Engineer: The target is a bacterial MIP18 family-like domain-containing protein.

Target sequence: MTDKNIDETKTIPSEEEIKNVLMAVEDPEIHINIIDLGLIYKIERDEINHQVSVDMTLTTPACPYGPQLLGQTHAILARLPNVKDVKINTVWSPKWDPRVHASESAQMMLGLI

Starting minibinder: SRLLRELQELIIDMEIEGFLEEFVEIYFEFGGGSNIDSFIRLVEDYLESYFAQYINSPELREYLDRQIEKMKEVFREKVEERRQ

Predicted complex (target, then binder):
Amino acid sequence: MTDKNIDETKTIPSEEEIKNVLMAVEDPEIHINIIDLGLIYKIERDEINHQVSVDMTLTTPACPYGPQLLGQTHAILARLPNVKDVKINTVWSPKWDPRVHASESAQMMLGLI
Amino acid sequence: SRLLRELQELIIDMEIEGFLEEFVEIYFEFGGGSNIDSFIRLVEDYLESYFAQYINSPELREYLDRQIEKMKEVFREKVEERRQ
């Protein structure tokens, strides 16, 4: 009876929970997760439609791993509980800049600090 | 010119086919069993973004749109065929 006051069909994971699962998706050349790299620009949650939508960029427009990263991101979000739909928007503005977008730990791993 | 457009259309065809094959493999490696329609929207969005730099005429835009629609149908067919 522990779920009587929580309707799982109405509640999708929080933004923090979404970020945590996305940390499992790593750039295959850099070996840093896409959250620490700062590749996720926006996370939107639509509780009415049970939809998760993300604005995601890539390290370059010619990134040969773009399809793989986008597909992994889609798959991990699609497995989230109570999520019926996933939308991933590939965006190029602002241009990705690791000194601005990457976390402090990622910048250290990249040798920028 | 007409010859330049024909070359651009051929390049679009070749690249879409390559992306289609790649995305089918990705679907089964990571997303098999998920909502195929939402994955196809991911593929469509990526292709539109990728080709945006090549589209400089309404005719080429219309051609791209038709090829993306065909790709979506072929994607479904390949997924169904492989599930057997």

Analyst: All structures and binding effects here are computed rather than measured, so they may be mistaken.

Engineer: The first candidate is p.Tyr50Phe, in the binder's second helix. What does removing the hydroxyl do?

Analyst: Predicted affinity is essentially unchanged. Neither ring makes steady contact with the target, so the hydroxyl appears to have no partner there to lose. The starting design remains the running best.

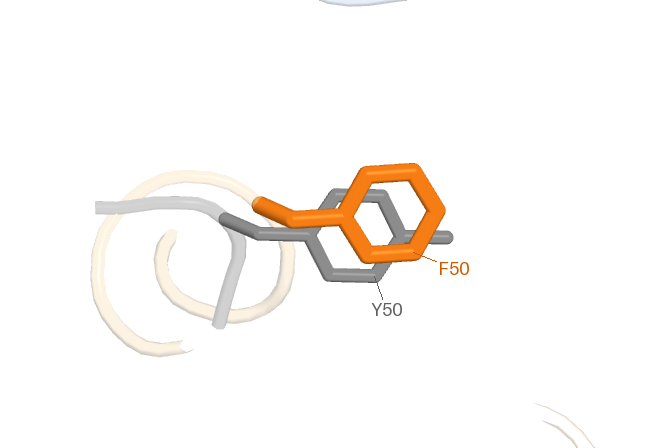
Binder substitution p.Tyr50Phe, with the old side chain gray and the new one orange; target residues, blue in these close-ups, are too distant to be drawn here. Throughout, dashed lines are the polar contacts of just the one model drawn; the text goes by what most predictions agree on, which may be fewer bonds.

Engineer: What about p.Gln53Leu, a turn further along that helix?

Analyst: This candidate is predicted to bind far better. The binder's Gln53 has no lasting contact, whereas leucine packs against the target's Pro61 and Trp92. These loop residues offer nonpolar ring surfaces, which probably suit a hydrocarbon side chain better than a polar amide. Leu53 is carried forward in the new running best.

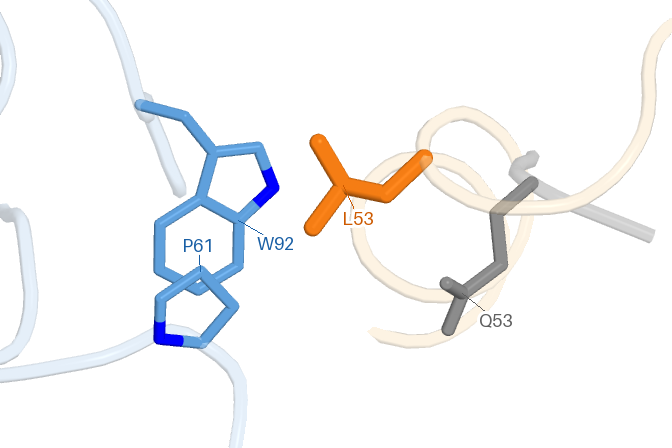
Binder substitution p.Gln53Leu beside the target's Pro61 and Trp92.

Engineer: And an aromatic ring at that position, p.Leu53Phe?

Analyst: Predicted affinity is much lower. Phenylalanine does not keep leucine's packing on the target's Pro61 and Trp92. Elsewhere, the binder's Ser38 loses hydrogen bonds to the target's Asp85 and Val86 backbone, and the binder's Tyr46 comes away from the target's Thr90. The larger, rigid ring may disturb how the whole helix sits, so Leu53 stays.

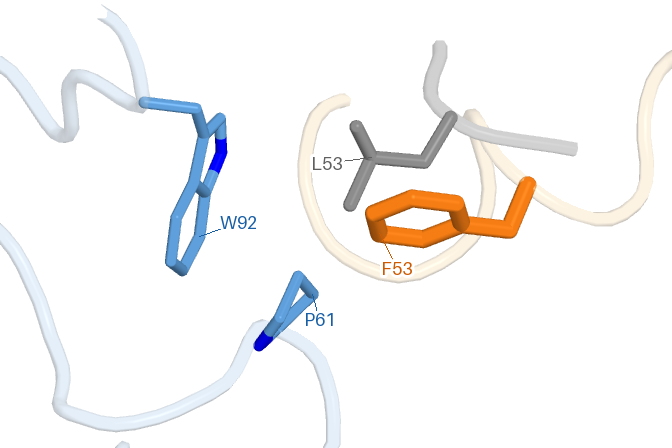
Binder substitution p.Leu53Phe with the target's Pro61 and Trp92.

Engineer: How does p.Phe39Leu fare, near the start of the second helix?

Analyst: It is predicted to bind far worse, and is dropped. The binder's Phe39 rests against His74, on a target helix, while the leucine version has no reliable placement on the target. A flat ring may suit histidine better than a branched side chain does, but without a dependable structure that is only an inference.

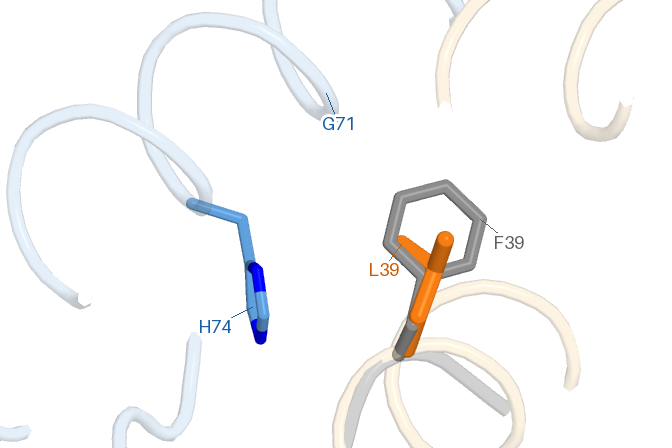
Binder substitution p.Phe39Leu near the target's Gly71 and His74.

Engineer: Next come p.Glu22Ala and p.Phe30Leu in the first helix, with p.Tyr46His in the second.

Analyst: Together they give a much lower predicted affinity, and the binding arrangement becomes uncertain. In the running best, Glu22 lies against the target's Pro67, Phe30 against its Gln72, and Tyr46 against its Pro67, Leu70 and Thr90. All the replacements are smaller, and histidine brings polarity to a largely nonpolar patch. Any of them could be responsible, and none is kept.

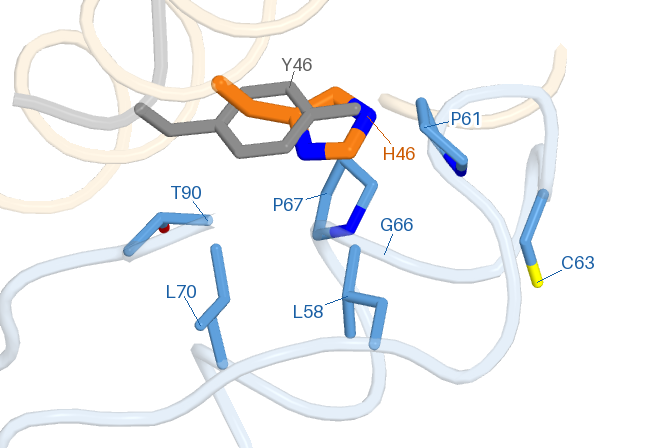
Binder substitution p.Tyr46His among target residues including Pro67, Leu70 and Thr90.

Engineer: What happens with p.Glu22Ile, p.Phe39Gln and p.Ser49Trp combined?

Analyst: The candidate is predicted to bind much worse and is set aside. No convincing complex emerges. Besides altering the binder's contacts with the target's Pro67 and His74, it replaces Ser49, which hydrogen-bonds to the target's Thr90 backbone and, through a backbone interaction, to Trp92. Tryptophan could crowd that close approach, although its effect cannot be separated from the others.

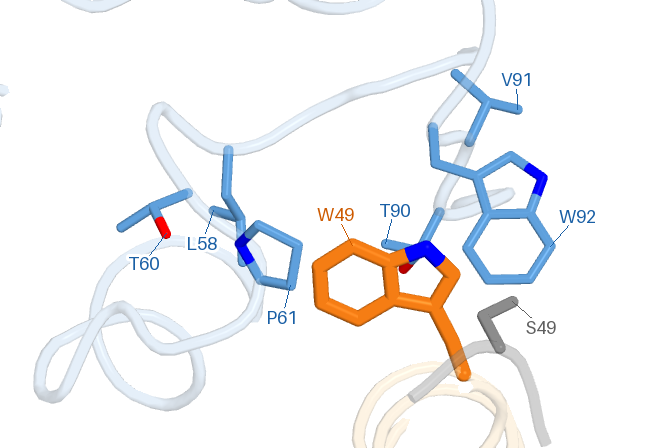
Binder substitution p.Ser49Trp near target residues including Thr90, Val91 and Trp92.

Engineer: Now take p.Phe30Val, along with p.Glu73Lys and p.Val74Ala in the binder's third helix.

Analyst: Predicted affinity holds about level. Like phenylalanine, the binder's Val30 packs on the target's Gln72 and keeps a backbone hydrogen bond to Arg79, which needs no particular side chain. It also reaches the target's Ala75, while the binder's Phe39 gains contact with the target's Gly71. Binder positions 73 and 74 make no steady contact before or after. The added contacts bring no clear gain, so the running best stands.

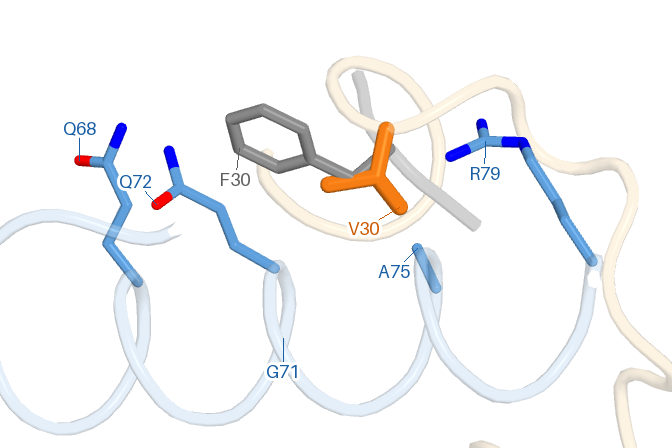
Binder substitution p.Phe30Val with target residues including Gln72, Ala75 and Arg79.

Engineer: How about p.Phe39Leu, p.Leu42Thr and p.Asp45Leu, on successive turns of the second helix?

Analyst: That combination is predicted to bind far worse. It has no trustworthy position on the target and is discarded. The binder's Leu42 normally nestles among the target's Leu70, His74 and Ile88, and its Asp45 hydrogen-bonds to the target's Thr90. Threonine offers less nonpolar surface, and leucine has no side-chain group for those bonds. However, p.Phe39Leu alone already causes a large predicted loss, so this says little about its companions.

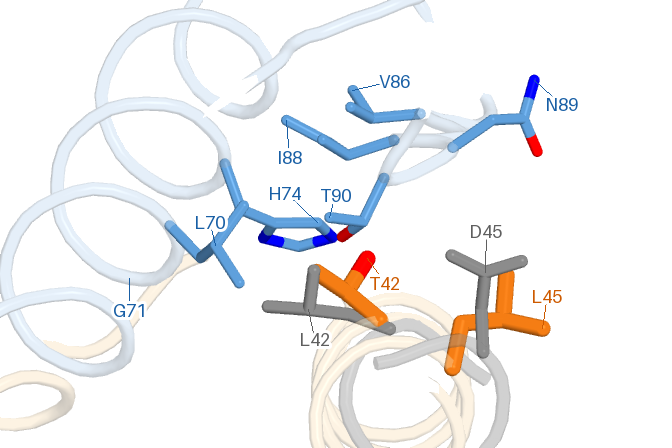
Binder substitutions p.Leu42Thr and p.Asp45Leu near target residues including Leu70, His74, Ile88 and Thr90.

Engineer: The next candidate carries p.Phe19Trp and p.Glu22Met in the first helix, plus p.Leu53Arg.

Analyst: Its predicted affinity is far lower, and how it would dock is unclear. The binder's Phe19 and Glu22 both lean on the target's Pro67, and the replacements change the shape of that surface. Arginine puts a charge where Leu53 covers the target's Pro61 and Trp92. Losing that packing is a plausible cause, though not an isolated one. The running best is unchanged.

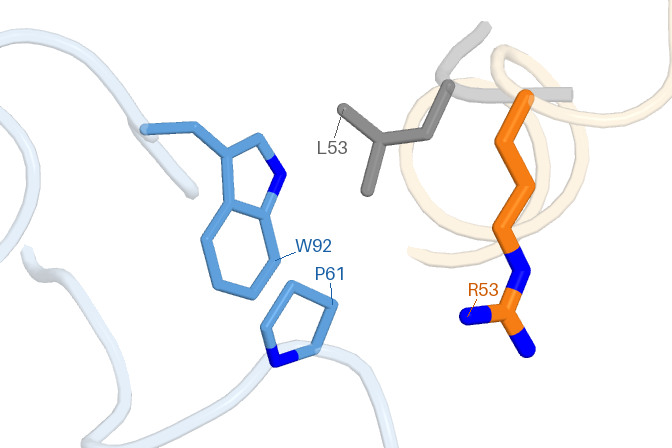
Binder substitution p.Leu53Arg beside the target's Pro61 and Trp92.

Engineer: What comes of p.Phe23Leu, p.Tyr46Met and p.Ser49Trp?

Analyst: A much lower predicted affinity, so none is retained. The binder gives up the rings of Phe23 and Tyr46, both of which touch the target's Pro67, and again puts a bulky residue where serine approaches the target's Thr90. Either lost packing or crowding could matter, but the modelled complex is too uncertain to tell.

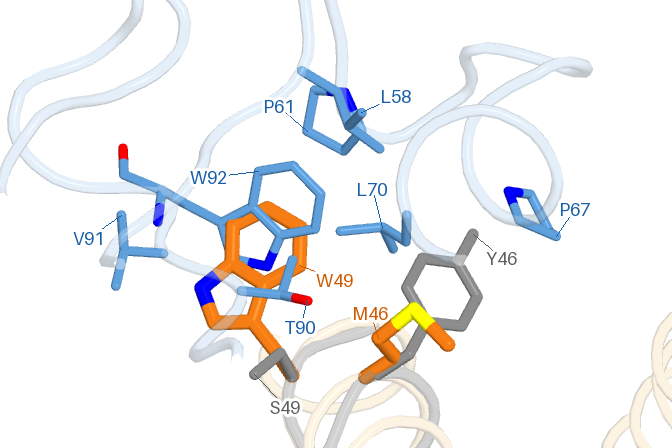
Binder substitutions p.Ser49Trp and p.Tyr46Met, overlaid on the running best's pose, near target residues including Pro67, Leu70, Thr90 and Trp92.

Engineer: And p.Phe23Tyr by itself, in the first helix?

Analyst: The binder is predicted to bind far worse with tyrosine. Its Phe23 packs on the target's Pro67, and adding a hydroxyl leaves no credible docking arrangement. A polar group buried without a hydrogen-bonding partner is costly, which may be the problem here. Phenylalanine stays.

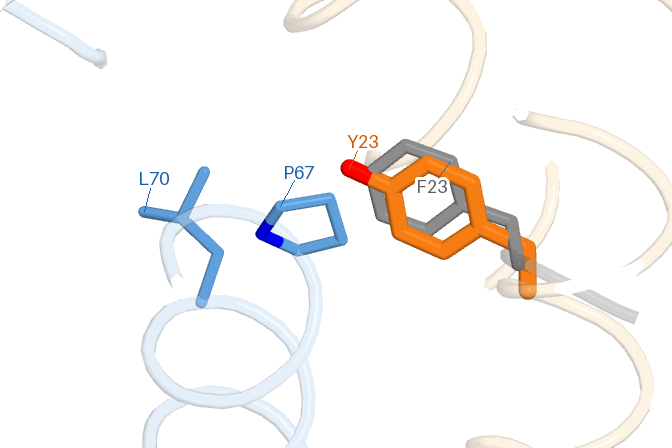
Binder substitution p.Phe23Tyr near the target's Pro67 and Leu70.

Engineer: What does p.Gly33Ser do, in the loop between the binder's first two helices?

Analyst: Predicted affinity falls sharply, and the substitution is not kept. The binder's Gly33 only grazes the target's Met1 and Thr2, yet the serine version cannot be placed with confidence. Such faint contacts do not explain the loss.

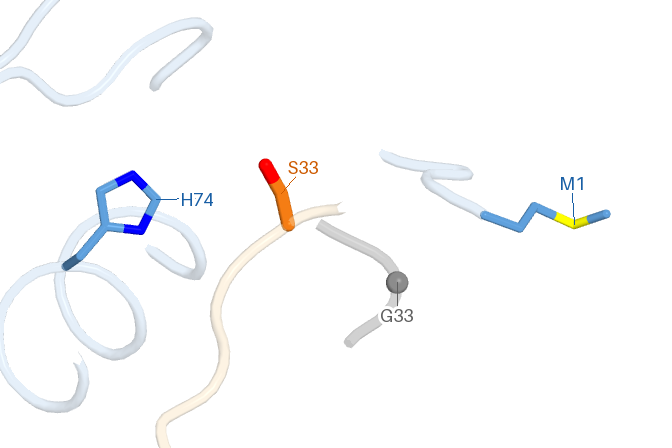
Binder substitution p.Gly33Ser, overlaid on the running best's pose, with the target's Met1 and His74.

Engineer: Back in the second helix, what about p.Phe39Ala?

Analyst: This one is predicted to bind worse. Alanine only brushes the target's His74, where phenylalanine packs against it, so the lost ring surface is a likely cause and Phe39 remains. The decline is smaller than with leucine, which suggests that shape matters as well as size.

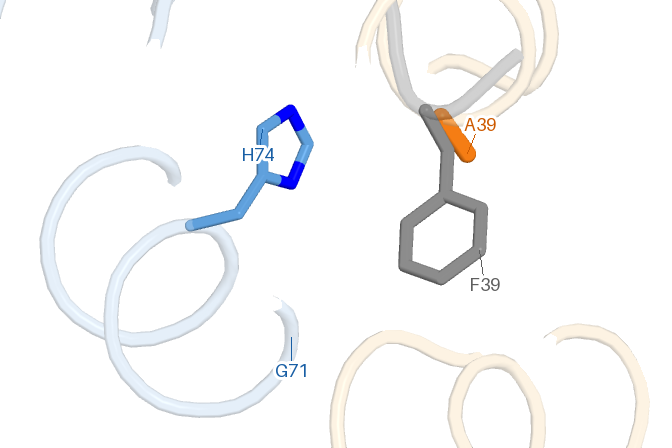
Binder substitution p.Phe39Ala beside the target's Gly71 and His74.

Engineer: How does p.Asp45Val do, in the middle of that helix?

Analyst: Predicted affinity is far lower, and the candidate is passed over. The binder's Asp45 packs on the target's Asn89 and hydrogen-bonds to Thr90, including its backbone. With valine there is no well-defined complex. Its side chain cannot satisfy the polar groups along that target strand, and it is also less favorable in a helix; either could contribute.

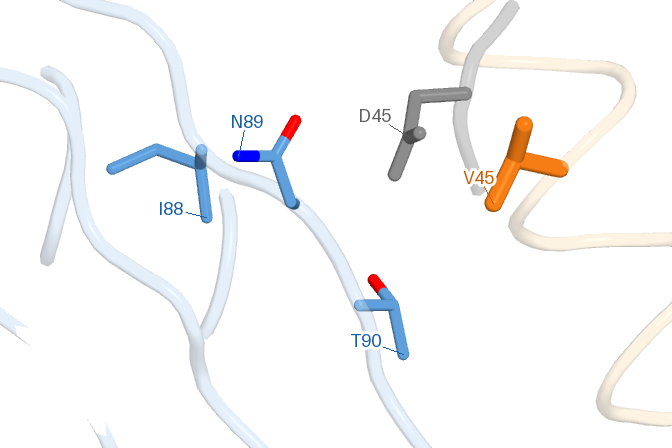
Binder substitution p.Asp45Val near the target's Ile88, Asn89 and Thr90.

Engineer: What about p.Ile36Val, p.Phe39Trp and p.Tyr46Phe, all in the second helix?

Analyst: This candidate is predicted to bind better and becomes the running best, with all three carried forward. The binder's Trp39 keeps the packing on the target's His74, extends to Gly71 and adds a hydrogen bond to His74, something an indole can offer and a phenyl ring cannot. The binder's Phe46 still covers the target's Leu70 and Thr90 but no longer its Pro67. Binder position 36 has no steady contact either way. Tryptophan is an appealing explanation, but no candidate isolates it.

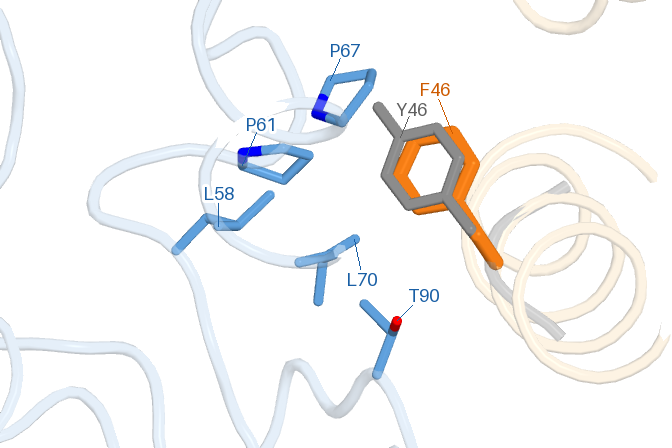
Binder substitution p.Tyr46Phe among target residues including Pro67, Leu70 and Thr90.

Engineer: And p.Gly33Asp, in the binder's loop?

Analyst: Predicted affinity is about the same, so the running best keeps glycine. In this design Gly33 has no steady contact, and aspartate merely skims the target's Met1. The loop therefore does not seem to require glycine in every setting. Serine and aspartate sit in different backgrounds, and the contacts do not account for their different outcomes.

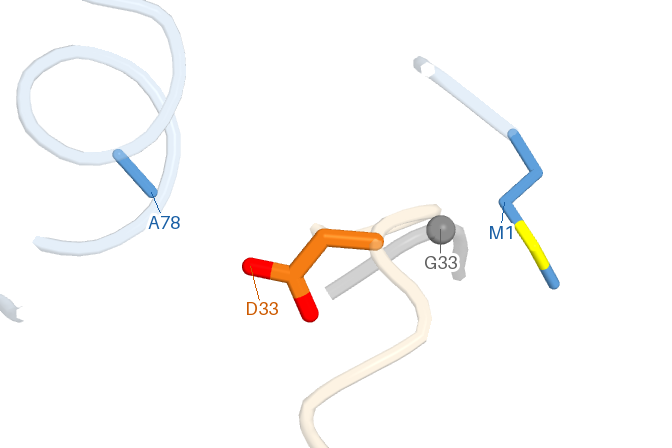
Binder substitution p.Gly33Asp with the target's Met1 and Ala78.

Engineer: Which design comes out best overall?

Analyst: The one carrying p.Ile36Val, p.Phe39Trp, p.Tyr46Phe and p.Gln53Leu. It is predicted to bind far better than the starting design, and its interface is modelled with confidence.

Final minibinder: SRLLRELQELIIDMEIEGFLEEFVEIYFEFGGGSNVDSWIRLVEDFLESYFALYINSPELREYLDRQIEKMKEVFREKVEERRQ

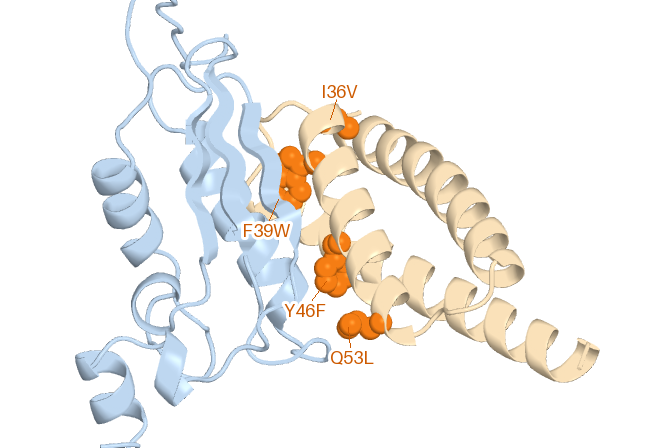
The whole final complex, with the target pale blue, the binder pale orange and the side chains that differ from the start as orange spheres.

Engineer: So what does this target want from a binder?

Analyst: The predictions favor well-fitted nonpolar packing alongside specific polar contacts. On the binder's second helix, that means leucine at 53 against the target's Pro61 and Trp92, an aromatic at 39 against its His74, and a ring at 46 over its Leu70 and Thr90. The binder's Leu42 sits between those aromatics, though it is never varied alone.

The polar side pairs the binder's Asp45 and Ser49 with the target's Thr90, and Ser49 also with its Trp92. The binder's Ser38 hydrogen-bonds to the target's His74 and Val86, and its Arg41 forms a salt bridge with the target's Asp85; neither is varied. On the first helix, Phe19, Glu22, Phe23 and Ile26 gather around the target's Pro67, while position 30 appears to accept valine as well as phenylalanine.

The predictions argue against phenylalanine at binder position 53, leucine or alanine at 39, valine at 45, tyrosine at 23 and serine at 33. Tryptophan at 49 is suspect too, though it appears only in combinations. Hydrophobicity alone seems insufficient: the favored side chains match both the shape and the polarity of the surface they meet.